# Side-chain changes in a minibinder directed at a bacterial SET domain methyltransferase

The starting design was a helical minibinder of 87 residues that laid its second and third helices against a bacterial SET domain-containing protein-lysine N-methyltransferase. All structures and binding outcomes described here were computed, and none was measured.

Target sequence: MEGLEIKNTEQKGRGVFATRDFREGDLIETCHIIECPEQDTELIDRTFLYNYYFNWGPKRNKVAIALGYGSLYNHSYEPNGVYTKDFDKKLLIFKCLKPIKKGEEITVLYRDNPNDKTPVWFEVKK

Starting binder sequence: QPLTPAERRERQRRELLEAYARFLAAPEQGVEAAERAFFALLTLPPEVDNPADPDNAELFELDDAIVTAGVERYFEFREREREEAAQ

Binder residues Phe38, Phe39, Leu42, Val71, Tyr74 and Phe75 covered a largely nonpolar target surface comprising Pro79, Val82, Thr84 and Leu97. Nearby, the binder's Asp63 formed salt bridges with target Arg60 and Arg111, and its Asp64 also paired with Arg60. Toward the end of helix 3, binder Arg78 paired with target Glu24. Every mutation was made in the binder, and each mutant was built from and compared with the best design so far, the incumbent.

## Phe38→Thr, Val71→Leu and Phe75→Tyr

Following these mutations, the complex showed greatly impaired predicted binding. Phe38 had rested on target Leu97, Val71 on target Val82 and Thr84, and Phe75 across the patch between target Val82 and Leu97. The mutant could not be placed reliably, but shrinking one nonpolar side chain, enlarging another and adding a hydroxyl may have spoiled the fit.

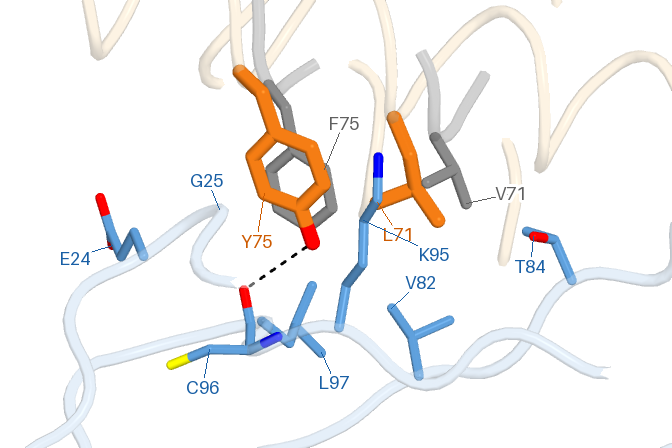
Phe75→Tyr and Val71→Leu near target Val82, Thr84 and Leu97, with old side chains gray, new ones orange and target residues blue. Only one of the repeated predictions is pictured each time, with dashes for its possible hydrogen bonds; only those that persist from model to model count as bonds in the text.

## Ala57→Trp, Val71→Thr and Phe75→Tyr

This combination was a large predicted loss for binding, again without a dependable pose. Tryptophan added bulk where Ala57 had touched target Lys59, while the other mutations brought hydroxyls to the nonpolar patch, where shedding water could be costly.

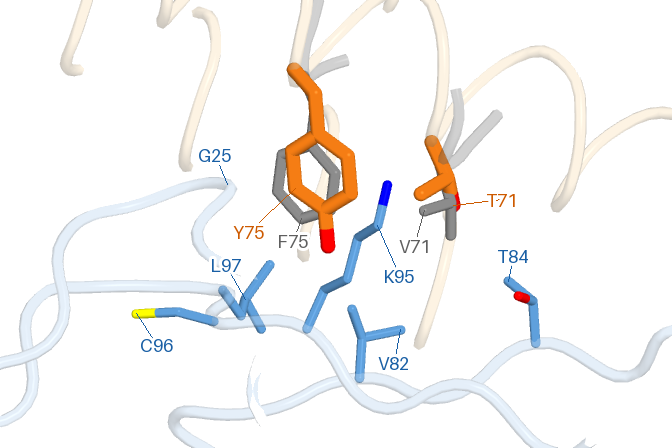
Phe75→Tyr and Val71→Thr beside target Val82, Thr84, Lys95 and Leu97.

## Glu61→Lys and Asp63→Glu

With these mutations, the binder was predicted to grip the target less well. Lys61 still lay against target Pro58, and Glu63 kept the salt bridges to target Arg60 and Arg111. The contacts did not explain the decline, although a new positive charge beside this basic loop may have contributed.

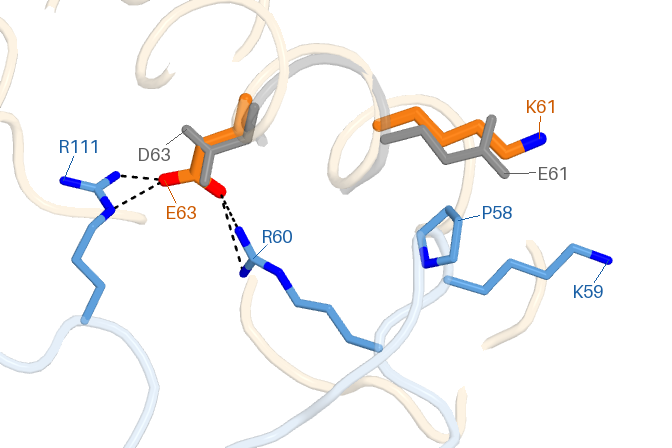
Asp63→Glu and Glu61→Lys with target Pro58, Lys59, Arg60 and Arg111.

## Asp63→Glu and Arg78→Tyr

The binder was modified at these two charged positions, and its predicted affinity fell steeply. No trustworthy pose emerged. Tyrosine could not reproduce the salt bridge from Arg78 to target Glu24, which plausibly compounded any cost of lengthening Asp63.

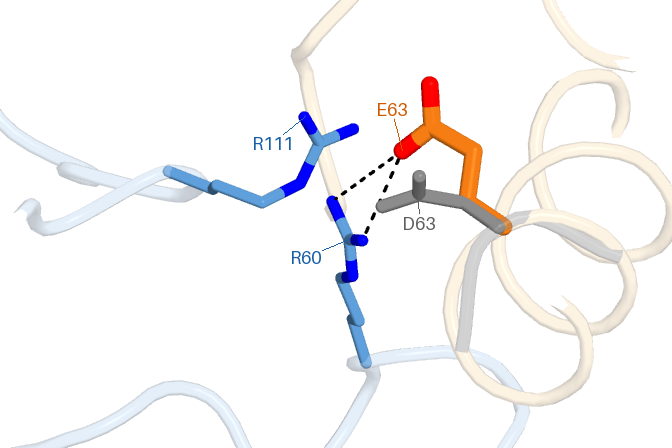
Asp63→Glu beside target Arg60 and Arg111.

## Phe39→His and Phe75→Arg

Following these mutations, modelled binding was impaired. His39 touched target Leu97 where phenylalanine had touched target Pro79. Arg75 gave up the broad packing of Phe75 and sat near the like charge of target Lys95, suggesting that a cation was ill suited to this patch.

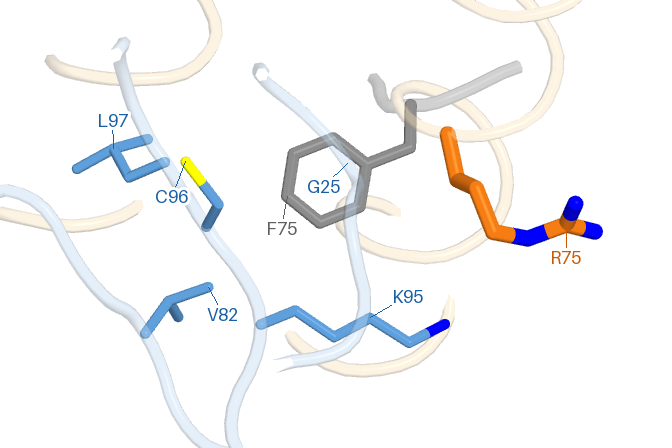
Phe75→Arg among target Gly25, Val82, Lys95 and Leu97.

## Thr43→Arg and Glu79→Arg

This pair was a predicted gain for binding, and the mutant became the incumbent. Thr43 had simply packed against target Leu109, whereas the longer Arg43 reached target Glu78 to form a salt bridge and hydrogen-bonded to the backbone of target Tyr77. Binder position 79 made no persistent contact before or after, so Arg43 was the likelier contributor, although it was not tested alone.

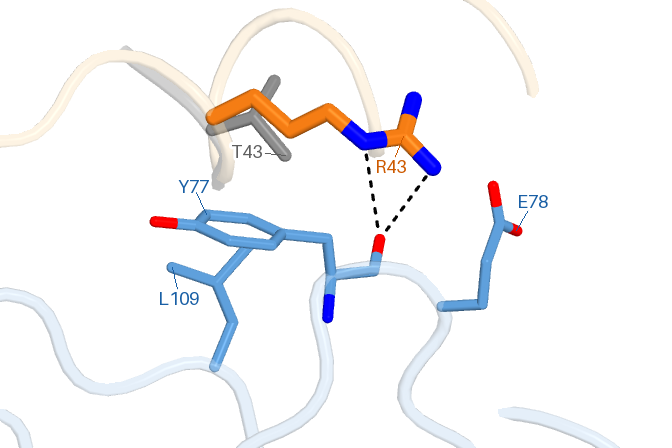
Thr43→Arg with target Tyr77, Glu78 and Leu109.

## Glu61→Arg and Asp63→Ile

With these mutations, the modelled grip was much poorer and the binder shifted. Arg61 lay along target Pro58, Lys59 and Arg60, exchanging a backbone hydrogen bond to Pro58 for a bond to the Lys59 backbone. Ile63 touched target Arg111 but could form no salt bridges. The added packing apparently did not compensate for removing two acids from a basic surface.

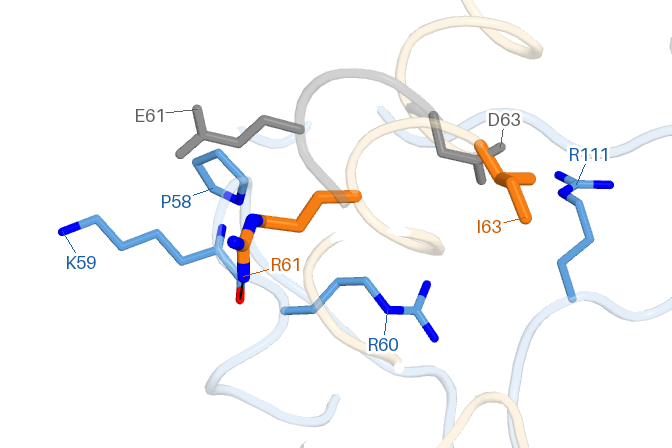
Glu61→Arg and Asp63→Ile against target Pro58, Lys59, Arg60 and Arg111.

## Arg43→Ala, Glu61→Arg and Asp63→Ile

When Arg43→Ala accompanied the same pair, predicted affinity again fell far below the incumbent's. This time no credible pose remained. Alanine could reach neither Tyr77 nor Glu78 of the target, consistent with Arg43 having helped to hold the binder in place.

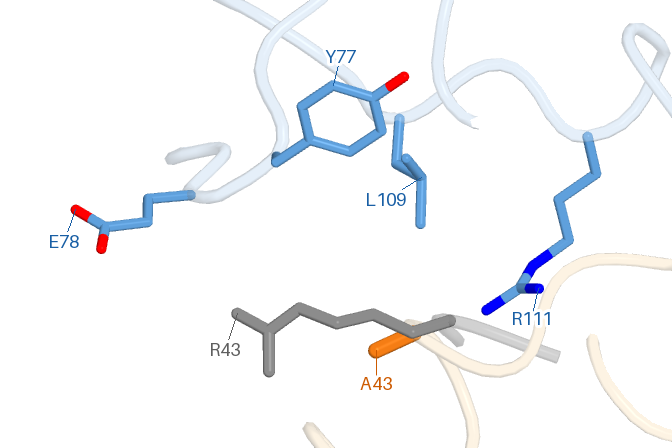
Arg43→Ala near target Tyr77, Glu78 and Leu109.

## Pro46→Asn, Phe60→Tyr and Phe75→Ile

Following these mutations, the complex showed improved predicted binding, and all three were carried forward. Position 46 still only grazed target Arg60 and Arg111, and Tyr60 lay on target Arg60 as phenylalanine had. Ile75 kept contact with target Gly25 and Lys95 but not Val82, Cys96 or Leu97, while binder Arg82 gained packing against target Arg23. A smaller side chain may have let helix 3 settle differently, but the contacts gave no clear explanation.

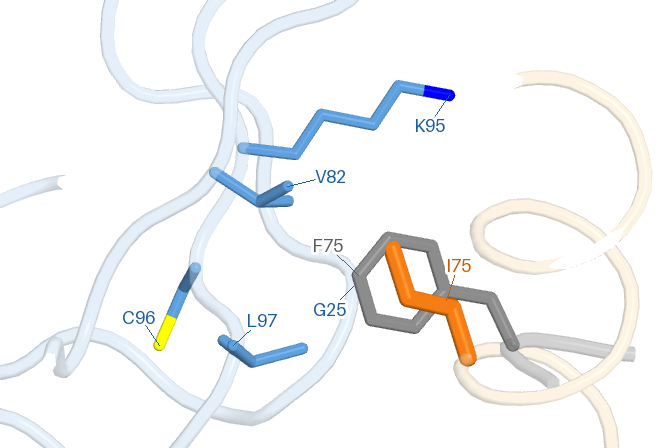
Phe75→Ile among target Gly25, Val82, Lys95 and Leu97.

## Ala6→Glu and Glu47→Lys

This pair was a predicted loss for binding. Position 6 stayed clear of the target, while Lys47 gained a contact with target Asn115 that glutamate had lacked. That contact did not account for the loss, though the charge reversal may have weakened attraction to nearby target arginines.

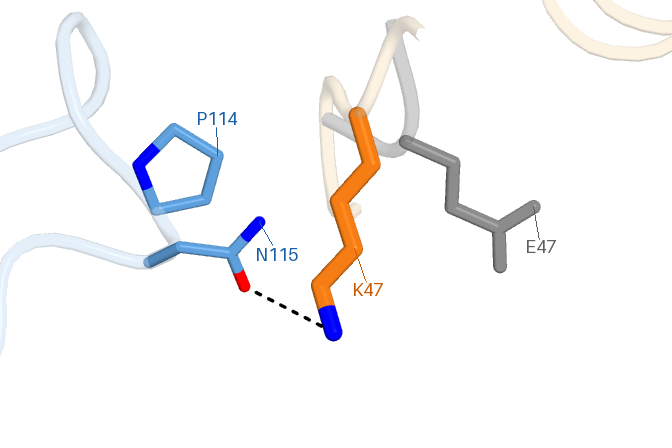
Glu47→Lys beside target Pro114 and Asn115.

## Gln29→Arg, Glu47→Lys and Arg78→Gln

With these mutations, the binder was expected to hold the target far less well. Positions 29 and 47 made no lasting contact before or after. Gln78 still touched target Glu24 but lacked arginine's salt bridge, a plausible cost. Backbone hydrogen bonds from binder Leu41 to target Arg111 and from binder Glu61 to target Pro58 also disappeared, although binder Leu44 gained one to Arg111.

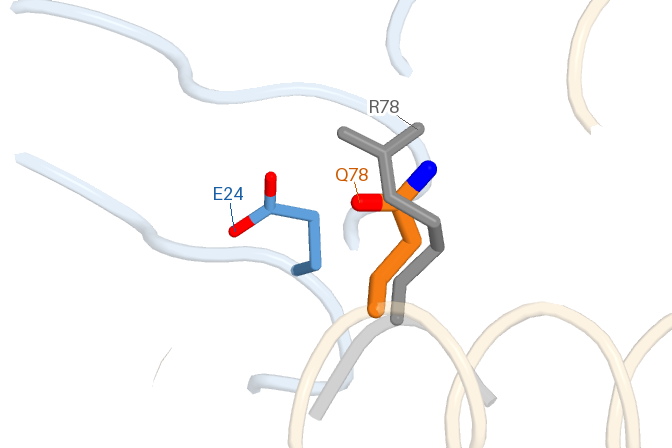
Arg78→Gln beside target Glu24.

## Phe39→Glu and Asp64→Asn

These substitutions lowered predicted affinity sharply. Glu39 paired with target Lys98 but surrendered the ring's packing on target Pro79 and Leu97. Asn64 stayed on target Phe87 and traded the salt bridge with target Arg60 for a hydrogen bond to the target's Pro58 backbone. The new polar contacts seemed poor replacements for the old ones.

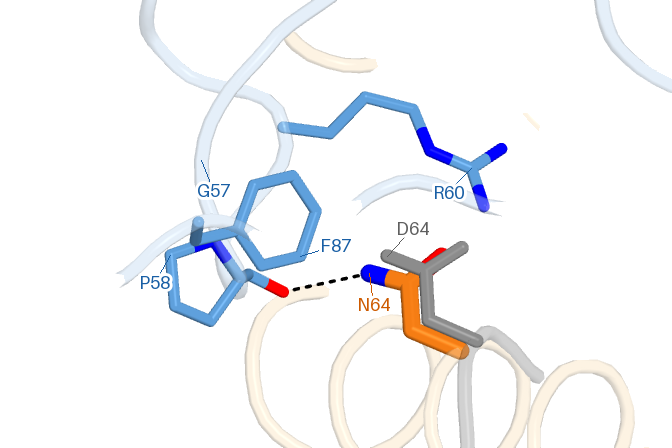
Asp64→Asn with target Pro58, Arg60 and Phe87.

## Leu16→Met and Asp49→Thr

Following these mutations, computed binding was impaired. Met16 lost leucine's marginal contact with target Arg111, and Thr49 no longer touched target Pro114. The salt bridge from binder Asp63 to target Arg60 and the backbone bond of binder Glu61 also vanished, suggesting that peripheral changes had disturbed the charged core.

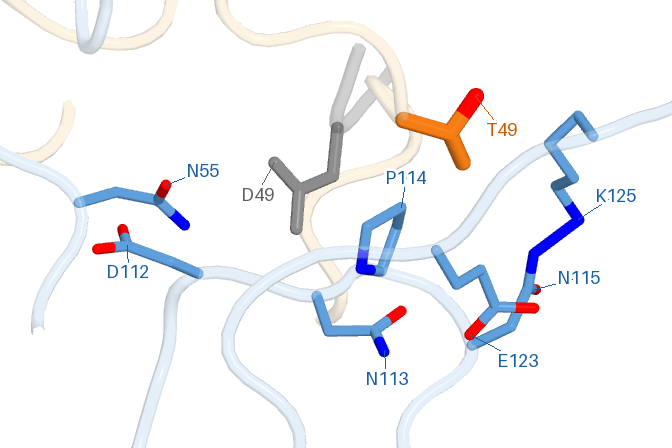
Asp49→Thr near target Asn113, Pro114 and Asn115.

## Pro51→Glu and Arg79→Glu

This pair was binding-neutral in the prediction and was not retained. Position 51 only brushed the target with either side chain. In the incumbent, Arg79 had come to pack on target Gly25 and hydrogen-bond to its backbone, whereas Glu79 hardly reached it, so that contact appeared dispensable.

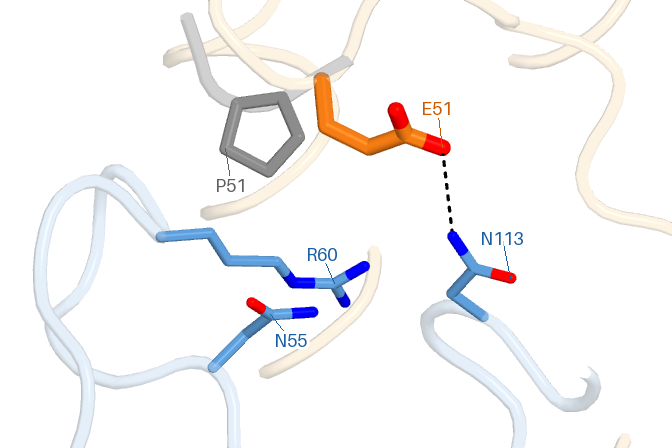
Pro51→Glu near target Asn55, Arg60 and Asn113.

## Val67→Lys and Glu81→Arg

With these mutations, the modelled grip was about the same, and the incumbent stood. Lys67 largely lost valine's contact with target Arg111, and position 81 remained off the interface. Binder Leu41 and Leu42 lost their backbone bonds to Arg111, perhaps offset by new packing on target Tyr77, Val82 and Thr84.

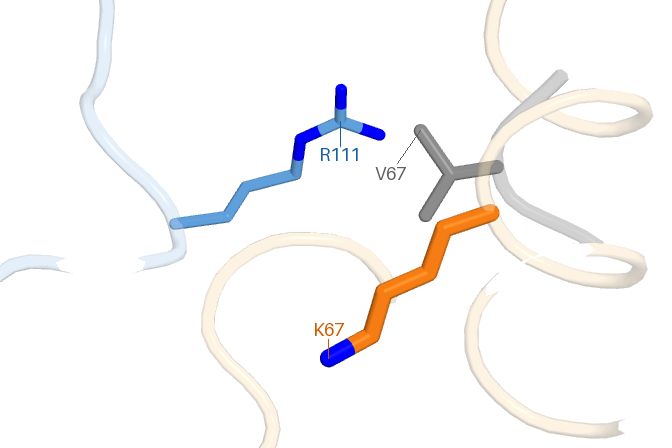
Val67→Lys beside target Arg111.

## Asp49→Asn, Val71→Phe and Arg82→Tyr

These substitutions caused a steep fall in predicted affinity and left the pose uncertain. Asp49 had touched target Pro114, and Arg82 had formed a salt bridge with target Glu24 that tyrosine could not maintain. Phenylalanine may also have been too large for valine's place against target Val82 and Thr84.

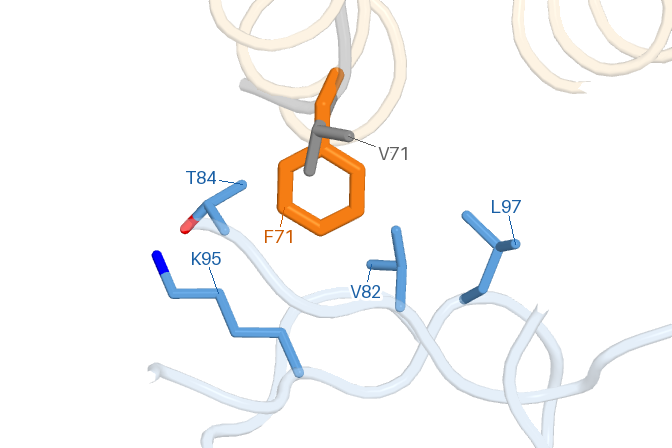
Val71→Phe, laid onto the earlier design's pose, with target Val82, Thr84, Lys95 and Leu97.

## Asp63→Tyr and Tyr74→Ile

Following these mutations, predicted binding was impaired and the binder adopted a different pose. Tyr63 lay on target Leu67 instead of pairing with the arginines, and Ile74 left target Leu97 for target Thr47, Phe48 and Leu49. Removing a charged anchor and an aromatic contact together probably made the original site less favorable.

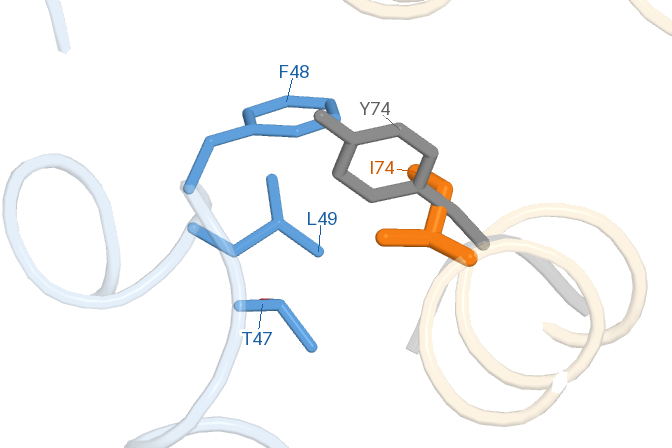
Tyr74→Ile with target Thr47, Phe48 and Leu49, the old binder laid onto the new pose.

## Phe38→Ser, Ile75→Leu and Arg79→Leu

This combination was a large predicted loss for binding. Leu75 retained isoleucine's contacts with target Gly25 and Lys95, but Ser38 no longer reached target Leu97, and Leu79 left Gly25. Since Arg79 had appeared dispensable, removal of the Phe38 ring was the likeliest cause, though it was not isolated.

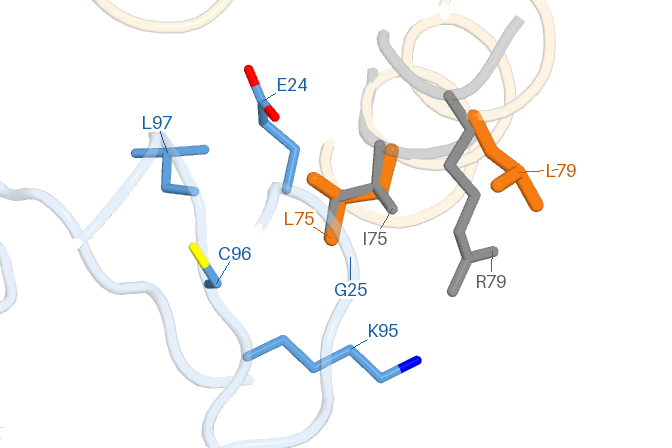
Ile75→Leu and Arg79→Leu near target Glu24, Gly25, Lys95 and Leu97.

## Leu42→Phe, Asp64→Asn and Arg82→Asp

With these mutations, the binder was predicted to grip far more weakly. Phe42 extended leucine's packing on target Leu109 to target Val82 and Arg111, but lost the backbone bond to Arg111. Asn64 forfeited the salt bridge to target Arg60, and Asp82 faced target Glu24 with a like charge. Poorer charge pairing at both sites probably outweighed the added packing.

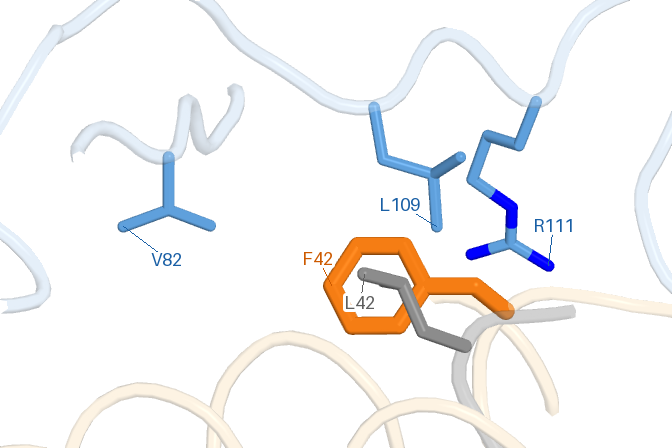
Leu42→Phe with target Val82, Leu109 and Arg111, the old binder laid onto the new pose.

## The resulting design

The best design combined Thr43→Arg, Pro46→Asn, Phe60→Tyr, Phe75→Ile and Glu79→Arg. Its interface was modelled with confidence, and its predicted binding was far better than that of the starting design.

Final binder sequence: QPLTPAERRERQRRELLEAYARFLAAPEQGVEAAERAFFALLRLPNEVDNPADPDNAELYELDDAIVTAGVERYIEFRRREREEAAQ

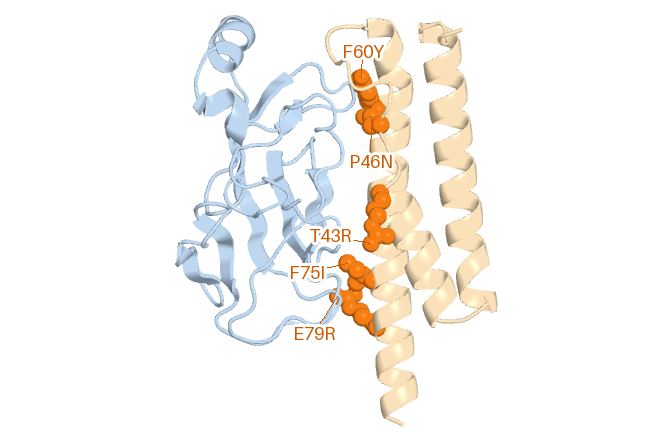
The whole final complex, with the target pale blue, the binder pale orange and side chains that differ from the start shown as orange spheres.

## What the target asked of a binder

Because mutations were made in groups, individual preferences remained inferences. The predictions favored a nonpolar center, with binder Phe38, Phe39 and Tyr74 around target Leu97, Leu42 on target Leu109, a compact Val71 on target Val82 and Thr84, and Ile75 against target Gly25 and Lys95. Around this center they favored complementary charges: binder Asp63 and Asp64 facing the target's Arg60 and Arg111 region, Arg43 reaching target Glu78, and Arg78 and Arg82 facing target Glu24. Binder positions 51, 67, 79 and 81 appeared more tolerant.

The predictions disfavored mutants that put small or polar residues at binder positions 38 and 39, bulkier or polar ones at 71, or tyrosine or arginine at 75. They likewise disfavored those that altered Asp63 or Asp64, placed positive charge at 47 or 61, or removed the arginines facing target Glu24.